User: The target is an NTF2 fold immunity protein domain-containing protein from Pseudomonas, possibly a single domain of it: MSGITTPRALLEEFFAEMKSWEQGFFEEKMSLVDSAQPTSECNEKYKKILEVLLRKYSIQNGKSWDRLYDPGCGDPTMYDPERDSIEELQQKESSASFIVTQAVGLEAVFRFTLVKDSNLWRIKKKDTYRSGKWQASVL

The starting design is a 78-residue minibinder: GKSLAEKQLEVAKELIRRALGPEEEFLKLKKKAEDVIPEELYEELKSVKNDSKADVKVADAASVVMHILRKKIEKEKQ

Computed backbone of the complex, before any changes:
Amino acid sequence: MSGITTPRALLEEFFAEMKSWEQGFFEEKMSLVDSAQPTSECNEKYKKILEVLLRKYSIQNGKSWDRLYDPGCGDPTMYDPERDSIEELQQKESSASFIVTQAVGLEAVFRFTLVKDSNLWRIKKKDTYRSGKWQASVL
Amino acid sequence: GKSLAEKQLEVAKELIRRALGPEEEFLKLKKKAEDVIPEELYEELKSVKNDSKADVKVADAASVVMHILRKKIEKEKQ
């Protein structure tokens, strides 16, 4: 990712990469489930890929990277930049935030906070709106 | 009508939508649709509240159950 990317473009690229990761994970996992085979090696493979993505697009903050300890995957994917509504809440010189609404599946509402460090935007945290409150969530 | 598996798929979609919301709404669905709820999904979704990984756990559990139900529906139509 180049250093000239806007915070929205960074977030959309993260969503695209995570979509590709999650689709691959789900397809391989369901193939194993369908043939009654263990999924542990598949989980380890996709955990390693996930770590690369998290380091590329985000900073470790609180529990944001805890998905690495037991990565999950689904269909529909958690993120999809073509499917999800992305609305800018705020943009400042070195910080930005967005509301992201899933159109399918959980129909969750997320709030993403991004920060700029040395001309690079990175995701600092994700919150999920639950029971009238923003609650910290894993990426 | 719909087969049991088709009814269960529709209930699964509703359980997913309510899994991270108020417990009262989740329990209303249980009461309303008790004959058709995929129990393994209900039990997994019931346990995930107040977890920072709840979104991921719900999506994972739901997707596995829905995959199994879709396969069952496919087989029923062959």

How does it sit on the target?

Reply: All structures and binding outcomes here are computed, not measured. The binder's fourth helix supplies most of the interface. Its Asp55 hydrogen-bonds to target Thr128 and Ser137, its Val56 and Ser63 lie against the target loop around Gly72 and Gly74, and its Asp60 and Lys71 form salt bridges with target Lys29 and Asp34, respectively. Binder Ile16, Leu20 and Val58 gather around target Leu106.

User: Is predicted binding stronger or weaker for the L20F, K71A variant?

Reply: Far weaker. Binder loop residue Leu20 rests against target Leu106 and Arg130, and alanine at 71 cannot keep the salt bridge to target Asp34. The variant has no reliable modelled placement, so its contacts cannot show which substitution matters.

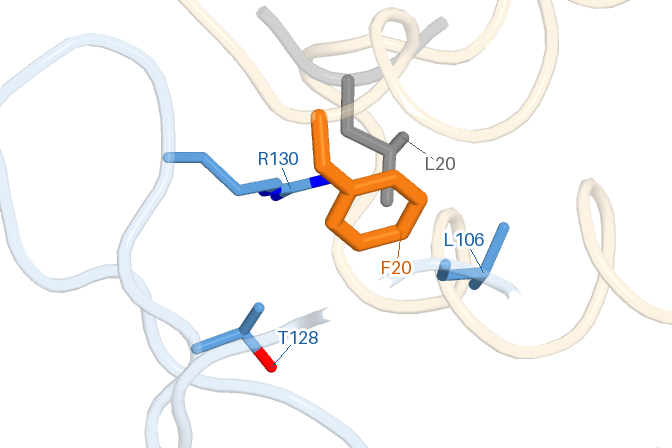
L20F beside target Leu106, Thr128 and Arg130, with the old side chain gray, the new one orange and target residues blue. Throughout, dashed lines are the polar contacts of just the one model drawn; the text counts only contacts that most of the models share.

User: Does L20Q with A59F improve binding over the starting design?

Reply: No, predicted binding declines sharply. Binder Phe59 fits against target Cys73, Pro76 and Met78, making more contact than alanine did. However, binder Gln20 only grazes target Leu106 and Arg130, and binder Val58 loses Leu106 too. The lost hydrophobic packing may outweigh what the ring adds.

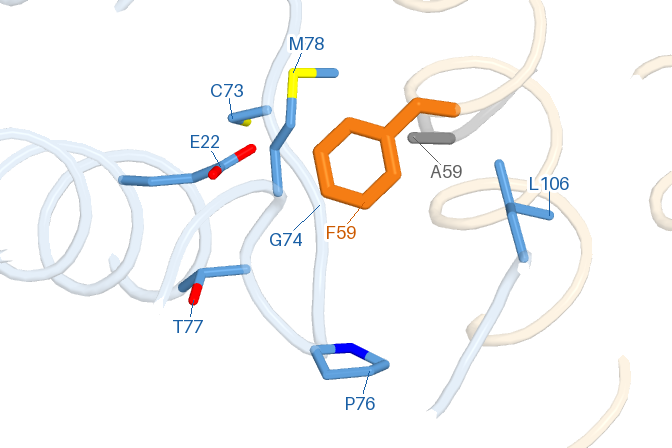
A59F with target Glu22, Cys73, Pro76, Met78 and Leu106.

User: Does the G21T, K53H variant show enhanced affinity?

Reply: No, predicted affinity is comparable, so the starting design stays. Binder His53 keeps lysine's contacts with target Asp66 and Val138, adding Arg67 and a hydrogen bond to the Asp66 backbone. Binder Thr21, in a loop, merely brushes target Ser131. These additions bring no evident benefit.

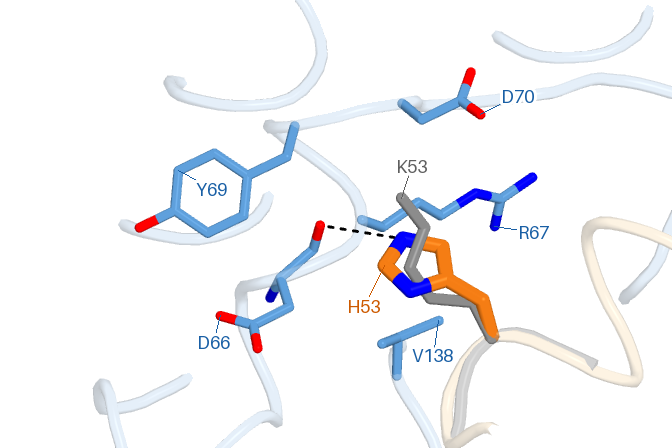
K53H with target Asp66, Arg67 and Val138.

User: Which word fits K53G with S63K: stronger or weaker?

Reply: Weaker, by a large predicted margin, and no dependable bound arrangement emerges. Glycine removes the binder side chain lying against target Asp66 and Val138. Binder Ser63 sits close to target Phe26, Gly74 and the Asp75 backbone, where lysine may be too long.

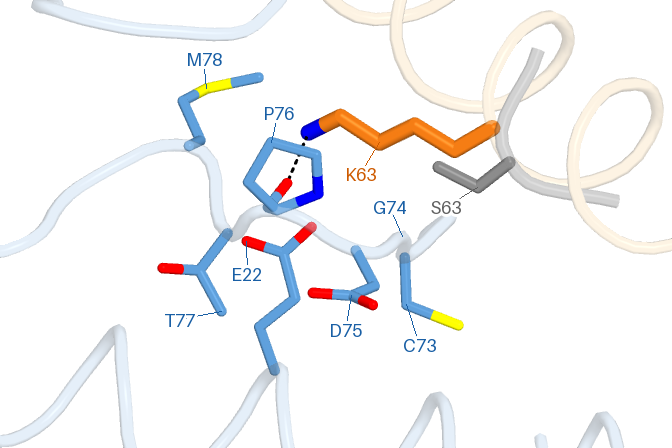
S63K with target Glu22 and the loop from Cys73 to Met78.

User: Has binding improved in the I16E, N50Y variant?

Reply: Yes, predicted binding improves, making this the best design so far. Binder Tyr50 lies against target Arg130, which asparagine hardly reached, and hydrogen-bonds to target Ser131. In the binder's first helix, Glu16 keeps isoleucine's contacts with target Gly105 and Leu106. Aromatic rings pair well with arginine, though neither substitution is tested alone.

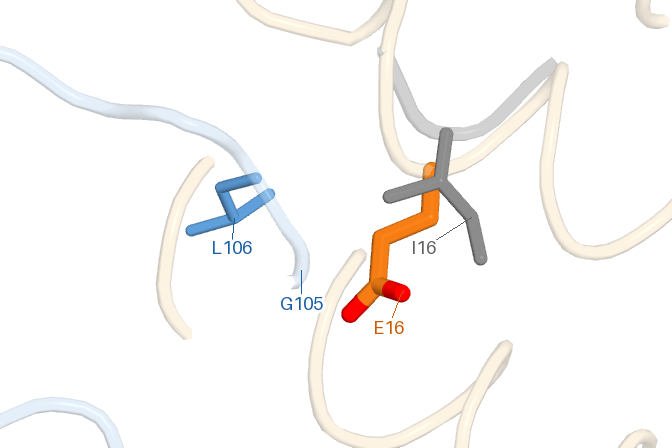
I16E with target Gly105 and Leu106.

User: Does adding P22E and S52G to that design enhance affinity?

Reply: No, predicted affinity is diminished. Both binder loop positions touch the target only lightly, before and after. Elsewhere, binder Asp60 loses its salt bridge to target Lys29 and binder Val56 leaves target Gly72, although binder Lys57 gains a hydrogen bond to the target Asp70 backbone. More flexible loops may let the helix shift.

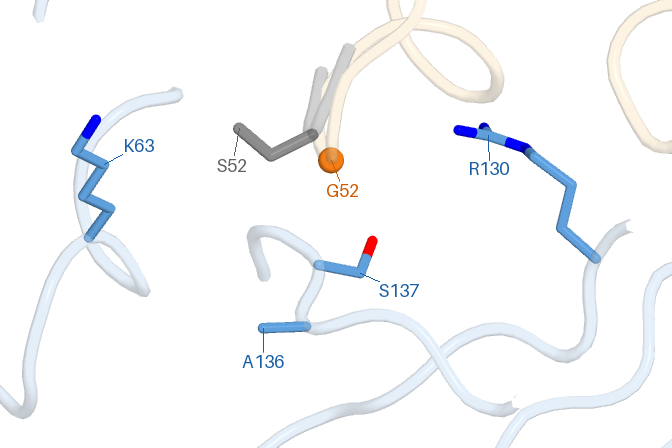
S52G with target Lys63, Arg130, Ala136 and Ser137.

User: And P22D with S52P: stronger or weaker?

Reply: Much weaker in the prediction. Binder Pro52 gains a backbone hydrogen bond to target Arg130, but binder Asp22 has no lasting contact. Binder Glu16, Gly21 and Lys53 lose their respective contacts with target Gly105, Ser131 and Asp66. Removing one proline and adding another may reshape the loops.

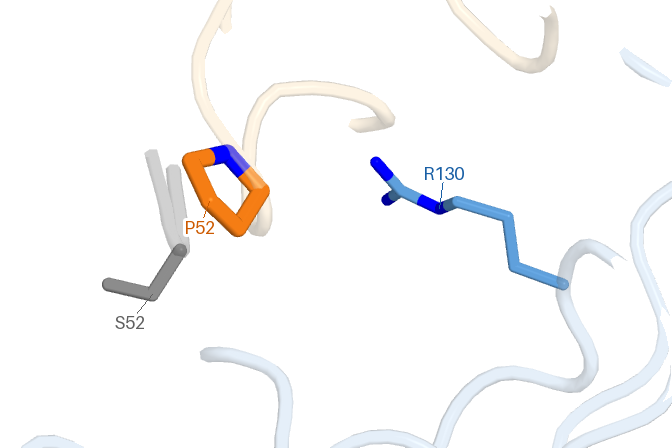
S52P near target Arg130, with the old binder laid onto the new pose.

User: Against the best design so far, does E16K with D60E improve binding?

Reply: No, predicted binding is on a par, and the pair is not kept. Binder Lys16 trades target Gly105 and Leu106 for a hydrogen bond to the Asp75 backbone. The longer acid at binder position 60 switches its salt bridge from target Lys29 to Arg67. The exchanges appear to balance.

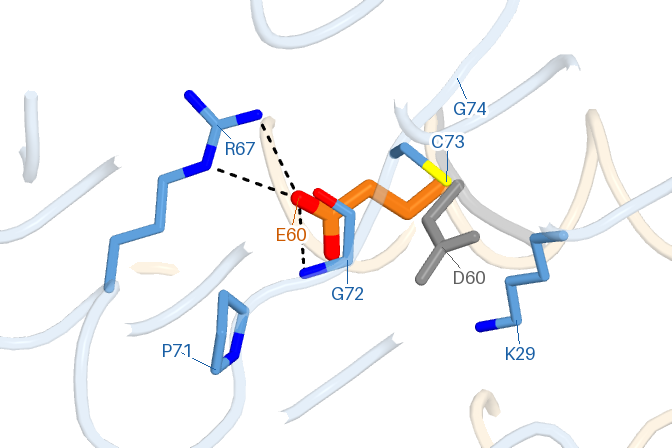
D60E with target Lys29, Arg67, Gly72 and Cys73.

User: Is affinity enhanced in the D55E, M66K variant?

Reply: Yes, predicted affinity is greatly enhanced, and both fourth-helix substitutions carry forward. Binder Glu55 keeps aspartate's links to target Lys126 and Thr128, adding a salt bridge to Arg130, a hydrogen bond to Ser137 and packing against Met78 and Leu106. Its extra methylene plausibly supplies reach and nonpolar surface. Binder Lys66 may also contribute, bonding to the target Asp75 backbone where methionine had no consistent contact.

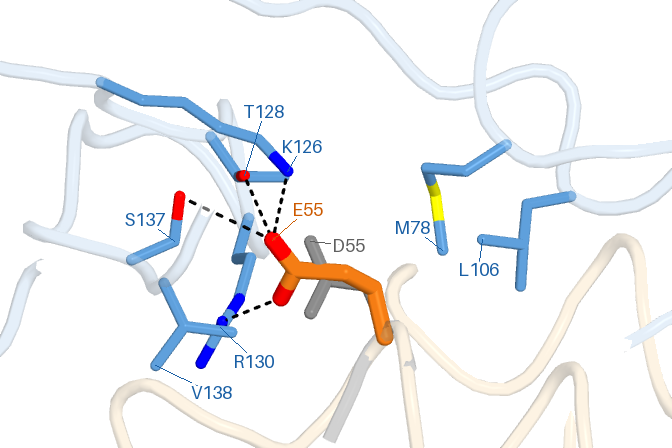
D55E with target Met78, Leu106, Lys126, Thr128, Arg130 and Ser137.

User: Is binding stronger or weaker with A5Y and Y50D?

Reply: Weaker, as modelled. Position 5 in the binder's first helix makes no stable contact with either side chain. At binder position 50, tyrosine by now only skims target Arg130, as does aspartate. Binder Glu55 loses its links to target Lys126 and Ser137, so the cost may be indirect.

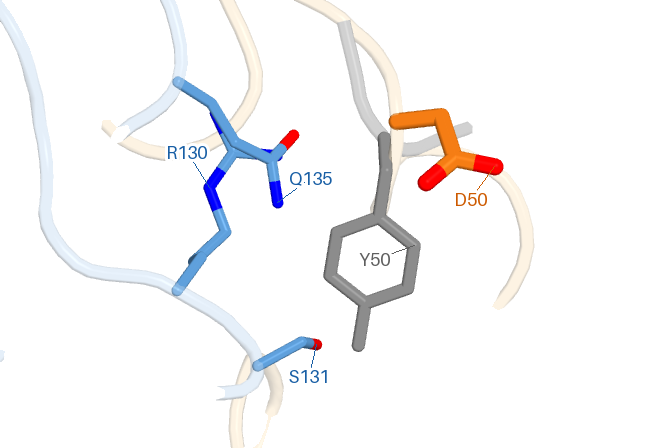
Y50D with target Arg130, Ser131 and Gln135.

User: Does D60E with S63G improve on the best design so far?

Reply: Yes, computed binding improves, and both are kept. Binder Glu60 retains the salt bridge to target Lys29 but gives up Gly72 and Cys73. Binder Gly63 sheds serine's loop contacts and only grazes target Phe26, while binder Arg70 gains a salt bridge to target Asp75. The helix may settle differently without the serine side chain, but the earlier D60E variant differs in other ways, so glycine cannot take sole credit.

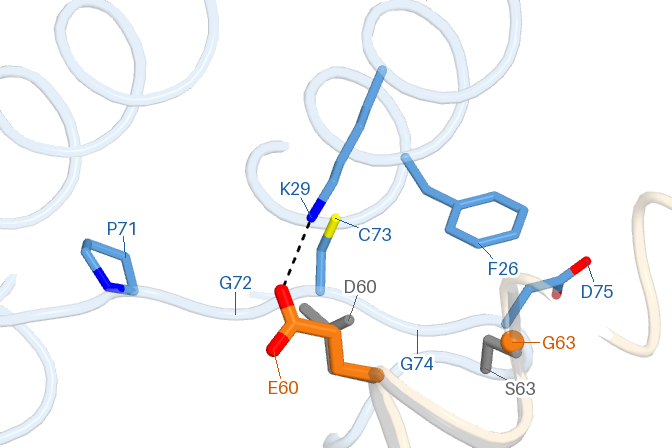
D60E and S63G with target Phe26, Lys29 and the loop from Pro71 to Asp75.

User: Does the D51N, E60K variant have enhanced affinity over that design?

Reply: No, expected affinity is greatly diminished. Binder loop position 51 keeps its backbone hydrogen bond to target Arg130. Binder Lys60 finds target Asp70, but puts a positive charge beside target Lys29, glutamate's former partner. Repulsion is a plausible cause, though losing the charge of binder Asp51 may matter too.

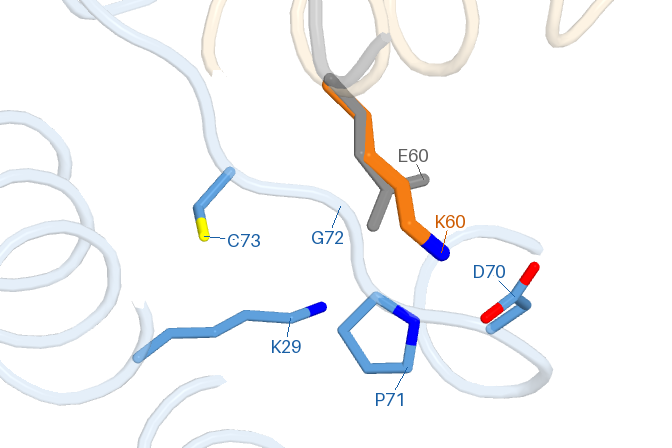
E60K with target Lys29, Asp70 and Gly72.

User: Pick the word for R17K with D51S: stronger or weaker?

Reply: Weaker, with a large predicted drop. In the binder's first helix, Lys17 preserves arginine's salt bridge to target Glu107, and binder Ser51 preserves the backbone bond to target Arg130, so local contacts explain little. Binder Glu55, however, swaps its salt bridge from target Arg130 to Lys126, possibly a poor trade.

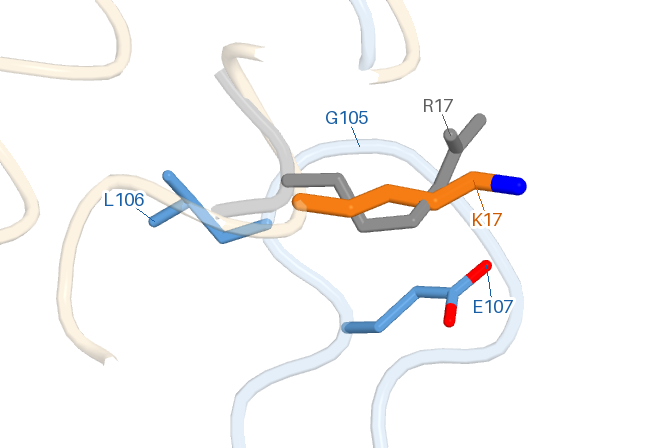
R17K with target Gly105, Leu106 and Glu107.

User: Does binding improve with A54W and R70K?

Reply: No, modelled binding declines. Binder Trp54 leans on target Arg130, which alanine scarcely met, while binder Glu55 again trades that arginine for target Lys126. Farther along the helix, binder Lys70 loses arginine's salt bridge to target Asp75. Either disrupted pairing could contribute.

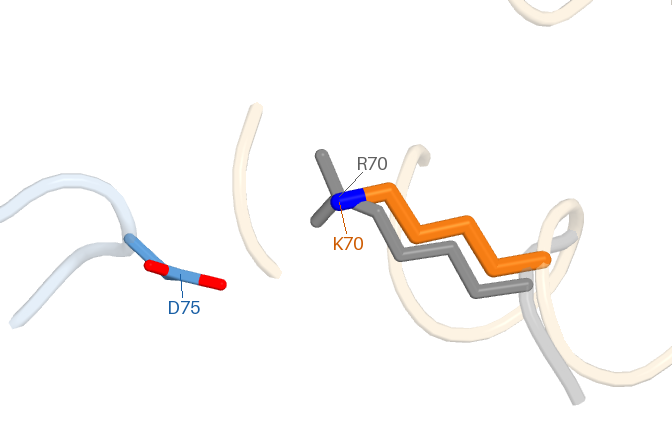
R70K with target Asp75.

User: Does E16Y with V56Q enhance affinity?

Reply: No, predicted affinity falls steeply. Binder Tyr16 loses glutamate's contacts with target Gly105 and Leu106. Binder Gln56 keeps valine's contact with target Arg67 but loses Gly72, suggesting that a compact nonpolar side chain fits that loop better.

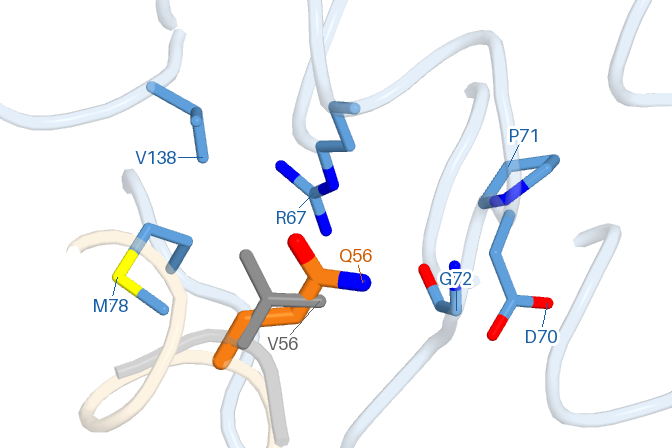
V56Q with target Arg67, Gly72, Met78 and Val138.

User: Is the K53W, E55F variant stronger or weaker?

Reply: Its predicted binding is far weaker. Binder Trp53 meets target Val138 as lysine did. Binder Phe55 still lies against target Leu106 and Thr128, but cannot form glutamate's hydrogen bond to Thr128 or salt bridge to Arg130. Binder Ser52 also loses its backbone bond to target Val138. Packing alone seems a poor replacement at this partly polar site.

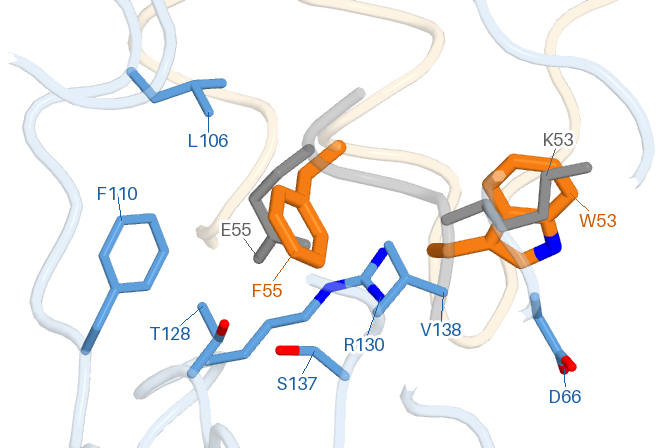
E55F and K53W with target Leu106, Thr128, Arg130, Ser137 and Val138.

User: Which design is best overall?

Reply: The one carrying I16E, N50Y, D55E, D60E, S63G and M66K, which has a confidently modelled interface and far better predicted binding than the start: GKSLAEKQLEVAKELERRALGPEEEFLKLKKKAEDVIPEELYEELKSVKYDSKAEVKVAEAAGVVKHILRKKIEKEKQ

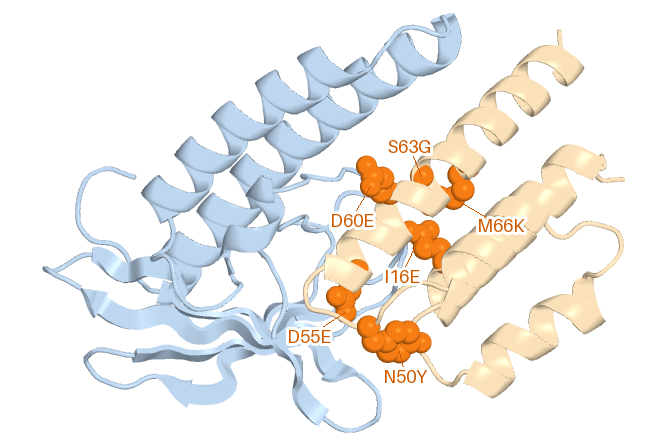
The whole final complex, with the target pale blue, the binder pale orange and side chains that differ from the start as orange spheres.

User: What does this target want from a binder?

Reply: The predictions favor a helix that matches the target's scattered charges, though paired substitutions leave individual preferences as inferences. Glutamate at binder position 55 reaches target Thr128 and Arg130 while covering Met78 and Leu106, and an acid at binder position 60 pairs with target Lys29. Binder Lys57 and Arg70 meet target Asp70 and Asp75, with binder Lys66 bonding to the Asp75 backbone.

They also favor compact nonpolar side chains at binder positions 56 and 58, against target Gly72 and Leu106, and a very small residue at binder position 63. Around these, binder Glu16 covers target Leu106, binder Arg17 pairs with target Glu107, binder His67 bonds to target Asp34, and the binder backbone at 51 and 52 holds target Arg130 and Val138.

In the binder, the predictions argue against a positive charge at 60, a long side chain at 63, an aromatic ring at 55, and replacing Leu20, Pro22, Asp51 or Ser52. Extra packing is not expected to help when it comes at the cost of the salt bridge between binder Glu55 and target Arg130.